# Interface edits in a nanobody against a bacterial HEPN domain protein

The target was a bacterial HEPN domain-containing protein, possibly a single domain of it. Its site was mostly helical, mixing tyrosines, aliphatic side chains and charged residues beside a polar loop.

Target sequence: MWLLMNNREKYEYWLDIAEYDLETARANYGSNRYLYVVFMCQQAVEKIVKGLHVLYIGEEADRTHNIARVFNKIFNKEENSKIIIDKEFDNKAKEYMDFFGELLYYYIAERYPSYKEKLSTVISKDKAKSVLDKSEEVFVWLKSLSQYKG

Starting nanobody: EVQLLESGGGEVQPGGSLRLSCAASGFALSGGINSWYRQAPGKQREWVSTILYKGLTVYAESVKGRFTISRDNAKNTLYLQMSSLRAEDTAVYYCATLRLDDDDGYDRLKTYWGQGTLVTVKP

Co-folded model of the target and the binder:
Amino acid sequence: MWLLMNNREKYEYWLDIAEYDLETARANYGSNRYLYVVFMCQQAVEKIVKGLHVLYIGEEADRTHNIARVFNKIFNKEENSKIIIDKEFDNKAKEYMDFFGELLYYYIAERYPSYKEKLSTVISKDKAKSVLDKSEEVFVWLKSLSQYKG
Amino acid sequence: EVQLLESGGGEVQPGGSLRLSCAASGFALSGGINSWYRQAPGKQREWVSTILYKGLTVYAESVKGRFTISRDNAKNTLYLQMSSLRAEDTAVYYCATLRLDDDDGYDRLKTYWGQGTLVTVKP
């Protein structure tokens, strides 16, 4: 099935599993599982960016969890920037690159039990809500970028 | 390559203060989780403090309220501001970074350590 899918169809698959992760983040917020809100947000954003990589580049992204690096591979090339470039894109990209950096910390902490425990002591309800809201905003923006690839 | 170099250790009276620095080269500190550890003579190395991300800091109970971890990304330097120092704080203090290295397309979690700086709180 995967071998028969075109790049748009592969992107839609990545989008579907990314949306599932974002829904899981919302569910964890609603059940006061704040640590897992930030973990699922990281997963959701990573997956949609990897979906955009397949859509624009035509290849699966590297096995990395550095979302900023994958995003830059897609959008910092001269050939790609012309279609999307405006002041709004540049401003959003700069802002969200910082957020991609934050998500990398959540991935690292999740994988290393002592730091996962430490993170759990500082991810409050308010922090989890802030991360969730930002993830929702970023997700909508990233989804909109799929429409500029013909 | 990757280097962490601690400084700022020395002798201090009980109740005194010191600021430790850890200068990083070969990578950005903001790309990993940064910690201070310490090792007193004859004891195992113990965790002191971690900065996970801007404003997300955690402390061992024994130092909470007395030590403050911070990072200056422009100087690529991690700090430990120590105050109300006690004899039991005497130790070699180590800077450590847990980072996700991108090695030939594969992510790899590694911990990097500095050489340490000695803090002695006089009796």

All structures and effects on binding were computed with a model rather than measured. Numbering is sequential along each chain, and residues belong to the nanobody unless assigned to the target. Each design was made from and compared with the reference, the best design up to that point.

## Leu52Tyr/Asp102Phe

Leu52 in CDR2 lay against target Leu119, and Asp102 in CDR3 formed a salt bridge with target Arg69. The pair of edits was predicted to strengthen binding greatly, and this design became the reference. Tyr52 contacted target Ala109, Tyr115 and Leu119, hydrogen bonding to the backbone of the latter two, while Phe102 covered target Asp62, Thr64 and Arg69. Either ring may have contributed.

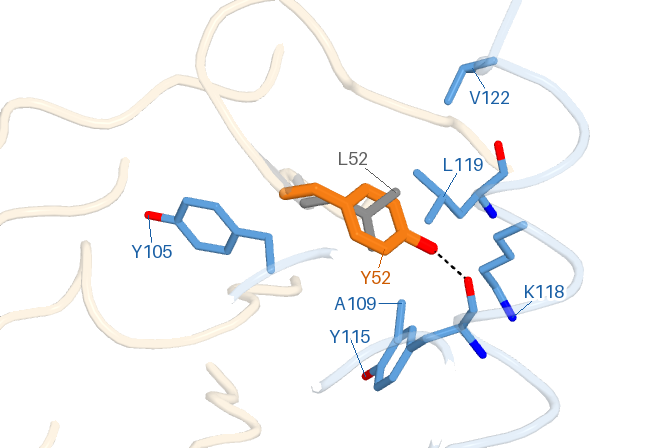
Leu52Tyr, with the old side chain gray, the new one orange, and target residues including Ala109, Tyr115 and Leu119 blue. The close-ups each come from a single predicted structure, whose polar contacts are dashed; the text counts only contacts that most of the models share.

## Gly31Tyr/Arg99Phe/Asp107Gln

Gly31 in CDR1 and Arg99 in CDR3 both grazed target Ile108, while Asp107 in CDR3 hydrogen bonded to target Thr64 and the backbone of target His65. The design was expected to be a much weaker binder and was discarded. It could not be placed reliably on the target, so contacts offered no explanation.

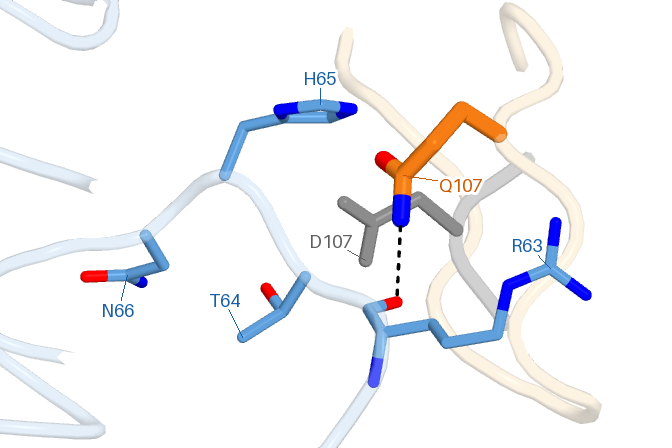
Asp107Gln beside target Arg63, Thr64 and His65.

## Phe102Glu

Phe102 rested on target Asp62, Thr64 and Arg69. Glutamate was expected to reduce affinity, so phenylalanine stayed. Although Glu102 formed a salt bridge with target Arg69 and a hydrogen bond to target Thr64, broad ring contact was apparently worth more, perhaps because charged groups are costly to desolvate.

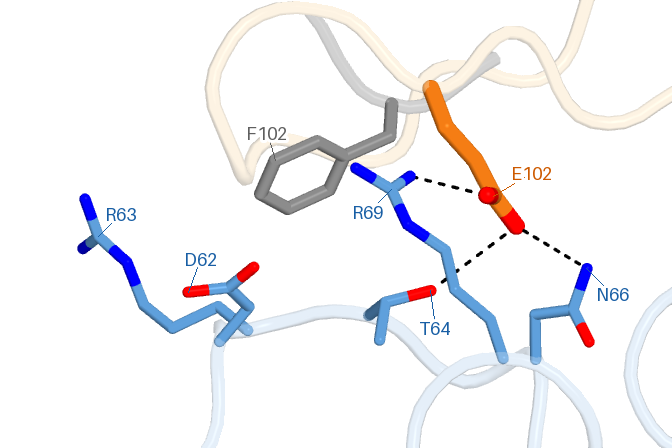
Phe102Glu with target Asp62, Thr64 and Arg69.

## Gly31Asp/Tyr52Ile/Gly105Pro

Tyr52 bonded to the target backbone, whereas Gly31 and CDR3 Gly105 made only glancing contacts, near target Ile108 and Arg63 respectively. The combination was far inferior by the score and was dropped. No dependable pose emerged. Isoleucine lacks tyrosine's hydroxyl, and replacing glycines can strain loops, but neither possibility was isolated.

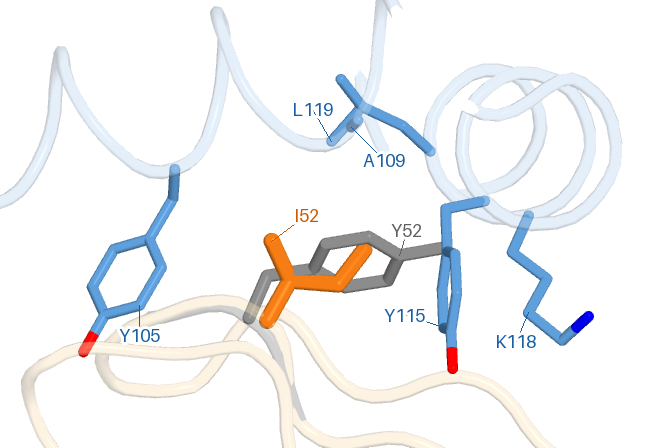
Tyr52Ile near target Ala109, Tyr115 and Leu119.

## Tyr52Phe/Phe102His

Tyr52 hydrogen bonded to the backbone of target Tyr115 and Leu119, and Phe102 spanned target Asp62, Thor64 and Arg69. These edits were predicted to weaken binding and were not kept. Phe52 retained nonpolar contact without the hydrogen bonds, while His102 bonded to target Arg69 but left target Asp62. Either loss could have mattered.

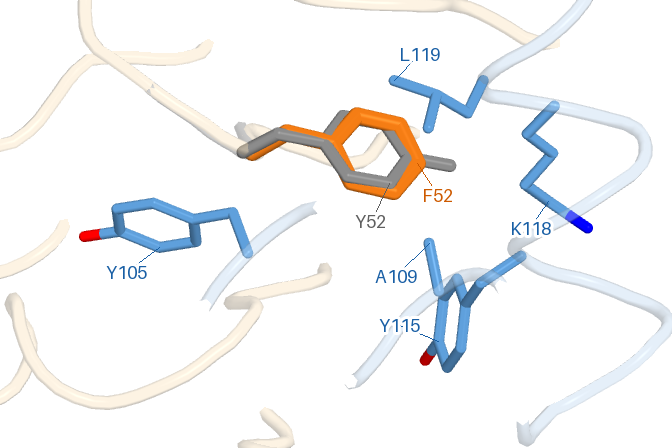
Tyr52Phe with target Tyr115, Lys118 and Leu119.

## Thr57Ala/Leu98Val/Thr111Asp

Thr57 in CDR2 brushed target Val122. In CDR3, Leu98 met target Ile108, Tyr112 and Tyr115, and Thr111 had no consistent partner. Expected to be a stronger binder, this design became the reference. Asp111 gained contact and a hydrogen bond with target Tyr112, Val98 lost target Ile108, and Ala57 remained peripheral. The new bond plausibly helped, although the edits were not separated.

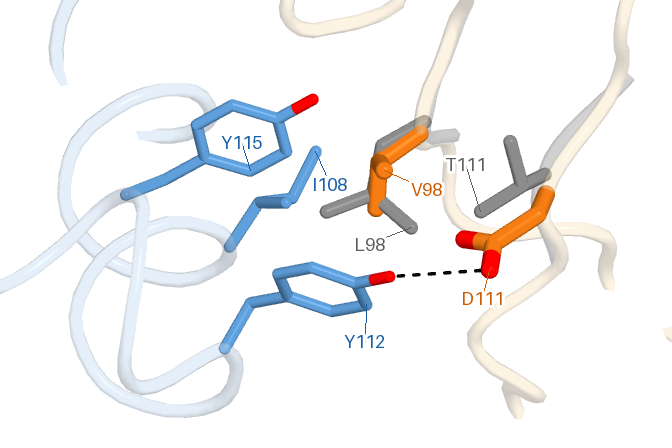
Leu98Val/Thr111Asp beside target Ile108, Tyr112 and Tyr115.

## Leu56Tyr/Tyr106Asp/Leu109Trp

Leu56 in CDR2 touched target Val122. In CDR3, Tyr106 skimmed target Arg63, and Leu109 sat against target Ile108, Arg111 and Tyr112. The edits were expected to reduce affinity sharply and were set aside. The pose was uncertain, so crowding by the larger rings remained only a guess.

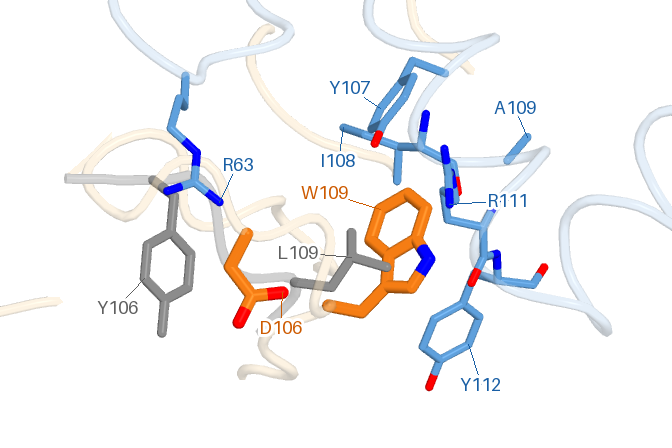
Tyr106Asp/Leu109Trp laid onto the earlier design's pose, near target Arg63, Ile108, Arg111 and Tyr112.

## Leu100Trp

Leu100 in CDR3 nestled against target Tyr107 and Ile108. Tryptophan was predicted to weaken binding greatly, and leucine was retained. The indole additionally reached target His65 and Arg111, but Asp107 lost its packing against target His65 and Asp111 its hydrogen bond to target Tyr112. The added bulk probably disturbed the rest of CDR3.

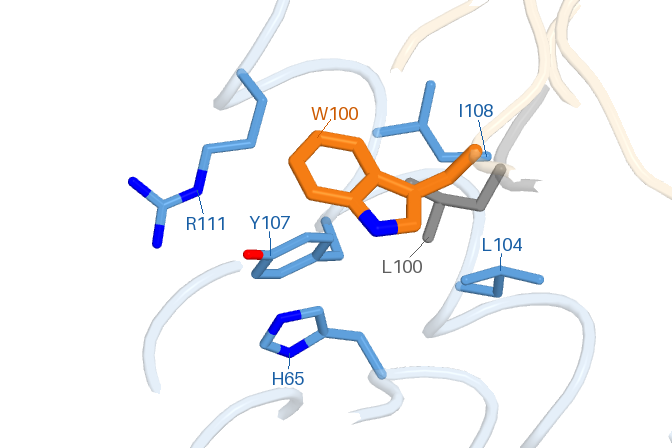
Leu100Trp among target His65, Tyr107, Ile108 and Arg111.

## Tyr52Val/Tyr53Asn/Leu56Trp

Within CDR2, Tyr52 bonded to the target backbone, Tyr53 lay on target Glu102 and Tyr105, and Leu56 met target Val122. Far inferior by the score, the design was discarded. The pose shifted: Val52 moved to target Glu102 and Tyr105, Asn53 bonded to target Asp98 and Glu102, and Trp56 spread around target Ile123. Ser30 lost its bond to target Tyr105, and Ile33 left target Ala109 and Tyr115, suggesting that the new contacts could not repay the displacement.

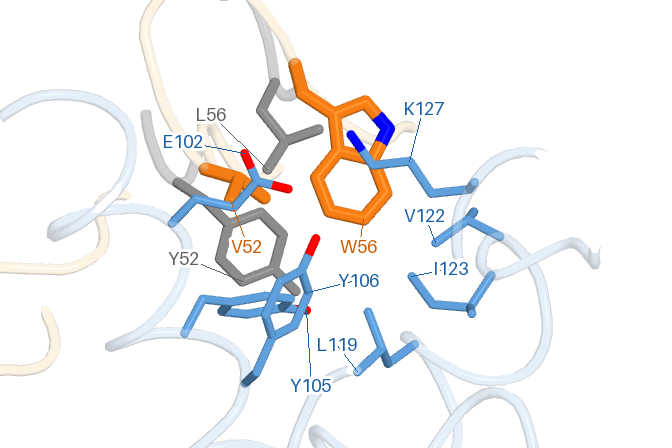
Tyr52Val/Leu56Trp, with the old binder laid onto the new pose, near target Glu102, Tyr105, Leu119 and Ile123.

## Tyr106Glu

Tyr106 had only marginal contact with target Arg63. The edit was expected to enhance affinity and was carried forward. Glu106 stayed just as marginal, and Tyr52 lost packing against target Tyr115, so contacts did not explain the gain. Longer-range attraction to the arginine was one possibility.

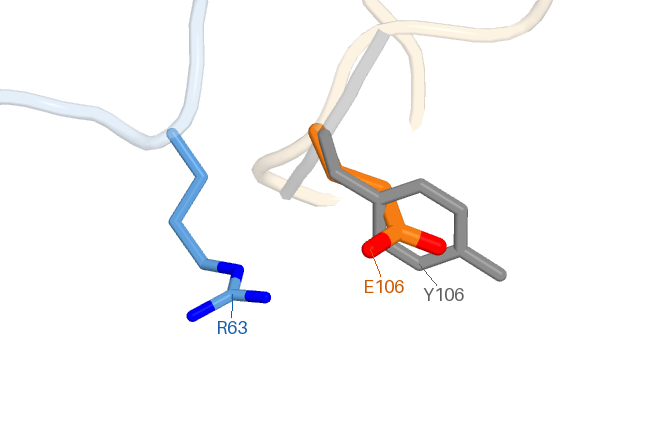
Tyr106Glu beside target Arg63.

## Asp111Tyr

Asp111 touched and hydrogen bonded to target Tyr112. With tyrosine there, the nanobody was expected to be a much weaker binder, so aspartate stayed. Tyr111 preserved the contact but not the bond, suggesting that a small hydrogen bond acceptor suited this spot better than a ring.

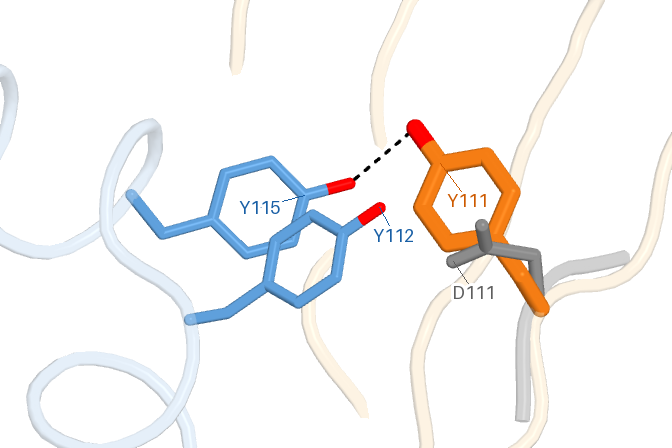
Asp111Tyr with target Tyr112 and Tyr115.

## Tyr52Glu/Phe102Asp/Glu106Ser

Tyr52 engaged target Tyr115 and Leu119, Phe102 covered target Asp62, Thor64 and Arg69, and Glu106 grazed target Arg63. Together the edits were predicted to weaken binding severely and were dropped. No reliable pose was available, though exchanging two contacting rings for acids was a plausible cause.

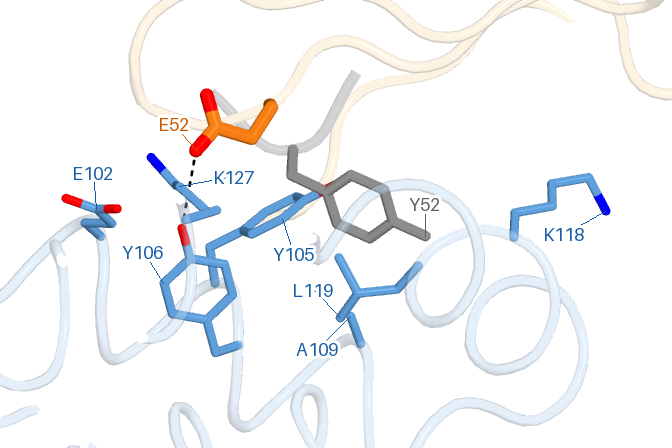
Tyr52Glu near target Tyr105, Lys118 and Leu119.

## Ala28Thr/Val58Ala

Ala28 in CDR1 had no persistent target contact, and Val58 in CDR2 leaned on target Lys118 and Val122. Predicted affinity was essentially unchanged, and the reference stood. Thr28 found no partner and Ala58 kept only faint contacts, suggesting that the valine's packing contributed little.

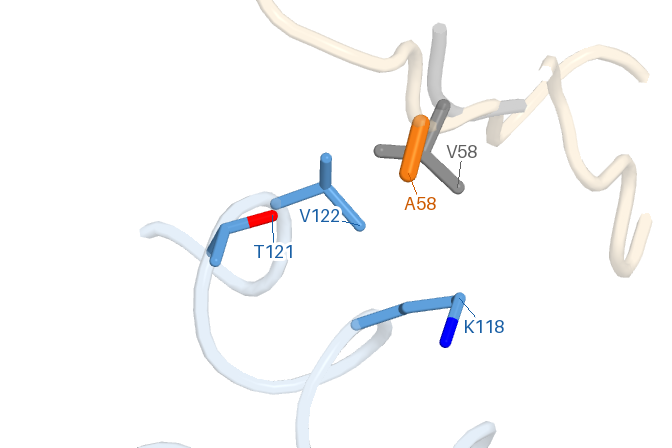
Val58Ala beside target Lys118, Thr121 and Val122.

## Gly31Ala/Ser35Met/Tyr53Asp

Gly31 skimmed target Leu104, Tyr105 and Ile108, Ser35 in CDR1 hydrogen bonded to target Tyr115, and Tyr53 contacted target Glu102 and Tyr105. The design was markedly inferior by the score and was not adopted. Ala31 had no stable contact, Met35 lost the bond, and Asp53 kept only target Tyr105, perhaps repelled by target Glu102. Asp111 also lost its bond to target Tyr112, leaving several possible causes.

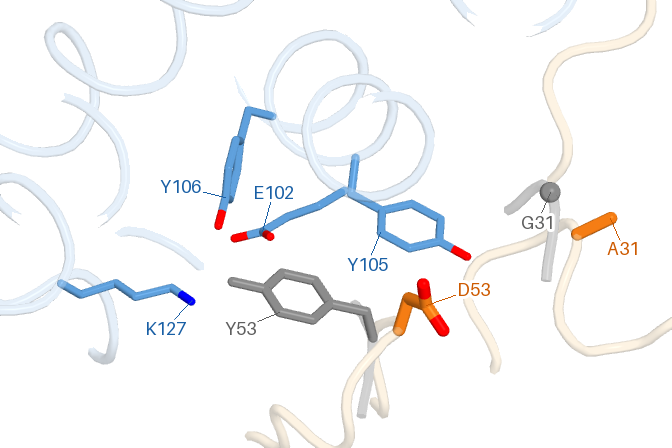
Gly31Ala/Tyr53Asp near target Glu102 and Tyr105.

## Tyr52His

Tyr52 hydrogen bonded to the backbone of target Tyr115 and Leu119. Histidine was expected to reduce affinity, so tyrosine remained. His52 touched both residues but bonded to neither, probably because it lacked the reach of the tyrosine hydroxyl.

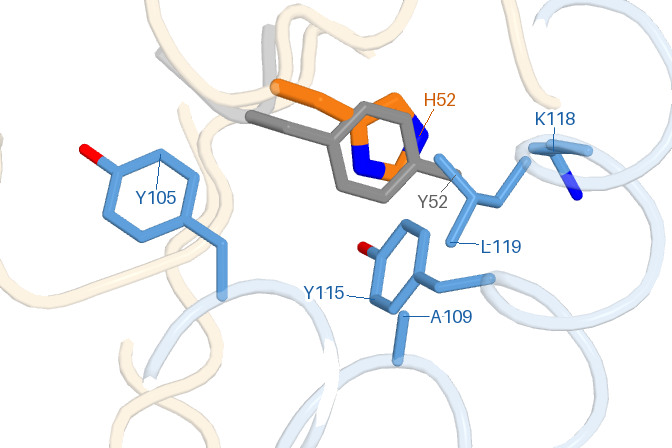
Tyr52His with target Tyr115, Lys118 and Leu119.

## Leu52Tyr/Thr57Ala/Leu98Val/Asp102Phe/Tyr106Glu/Thr111Asp

The best design carried these six edits. Its interface was modelled with confidence, and it was expected to be a far stronger binder than the starting nanobody.

Final sequence: EVQLLESGGGEVQPGGSLRLSCAASGFALSGGINSWYRQAPGKQREWVSTIYYKGLAVYAESVKGRFTISRDNAKNTLYLQMSSLRAEDTAVYYCATVRLDFDDGEDRLKDYWGQGTLVTVKP

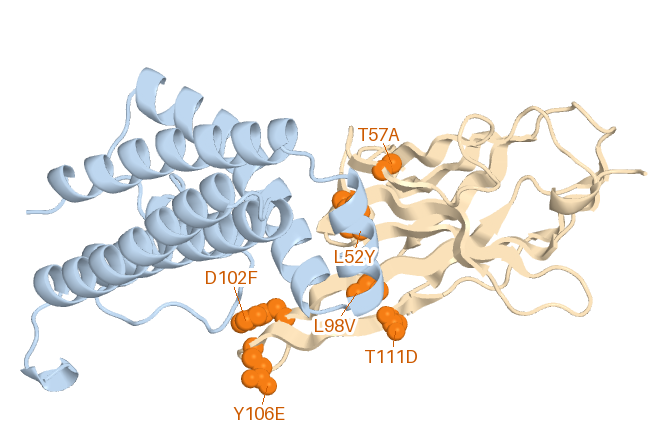
The final complex, with the target pale blue, the binder pale orange, and side chains differing from the start as orange spheres.

The predictions favored tyrosine at 52 to reach the backbone of target Tyr115 and Leu119, phenylalanine at 102 to cover target Asp62, Thr64 and Arg69, and aspartate at 111 to bond with target Tyr112. They also preferred glutamate to tyrosine at 106, near target Arg63.

Around these positions, the favored interface kept aliphatic side chains at 33, 98, 100 and 109 against the target surface from Tyr107 to Tyr115. It also kept hydrogen bonds from Ser35 and Tyr37 to target Tyr115, from Ser30 and Arg71 to target Tyr105, and from Asp107 to the target's polar loop, although their individual worth was not isolated. Positions 28 and 58 appeared tolerant.

The predictions argued against histidine at 52, tryptophan at 100, glutamate at 102 and tyrosine at 111. Replacing Gly31 was also disfavored, though only ever tested alongside other edits. Overall, they favored preserving well-placed hydrogen bonds over adding bulk at their expense.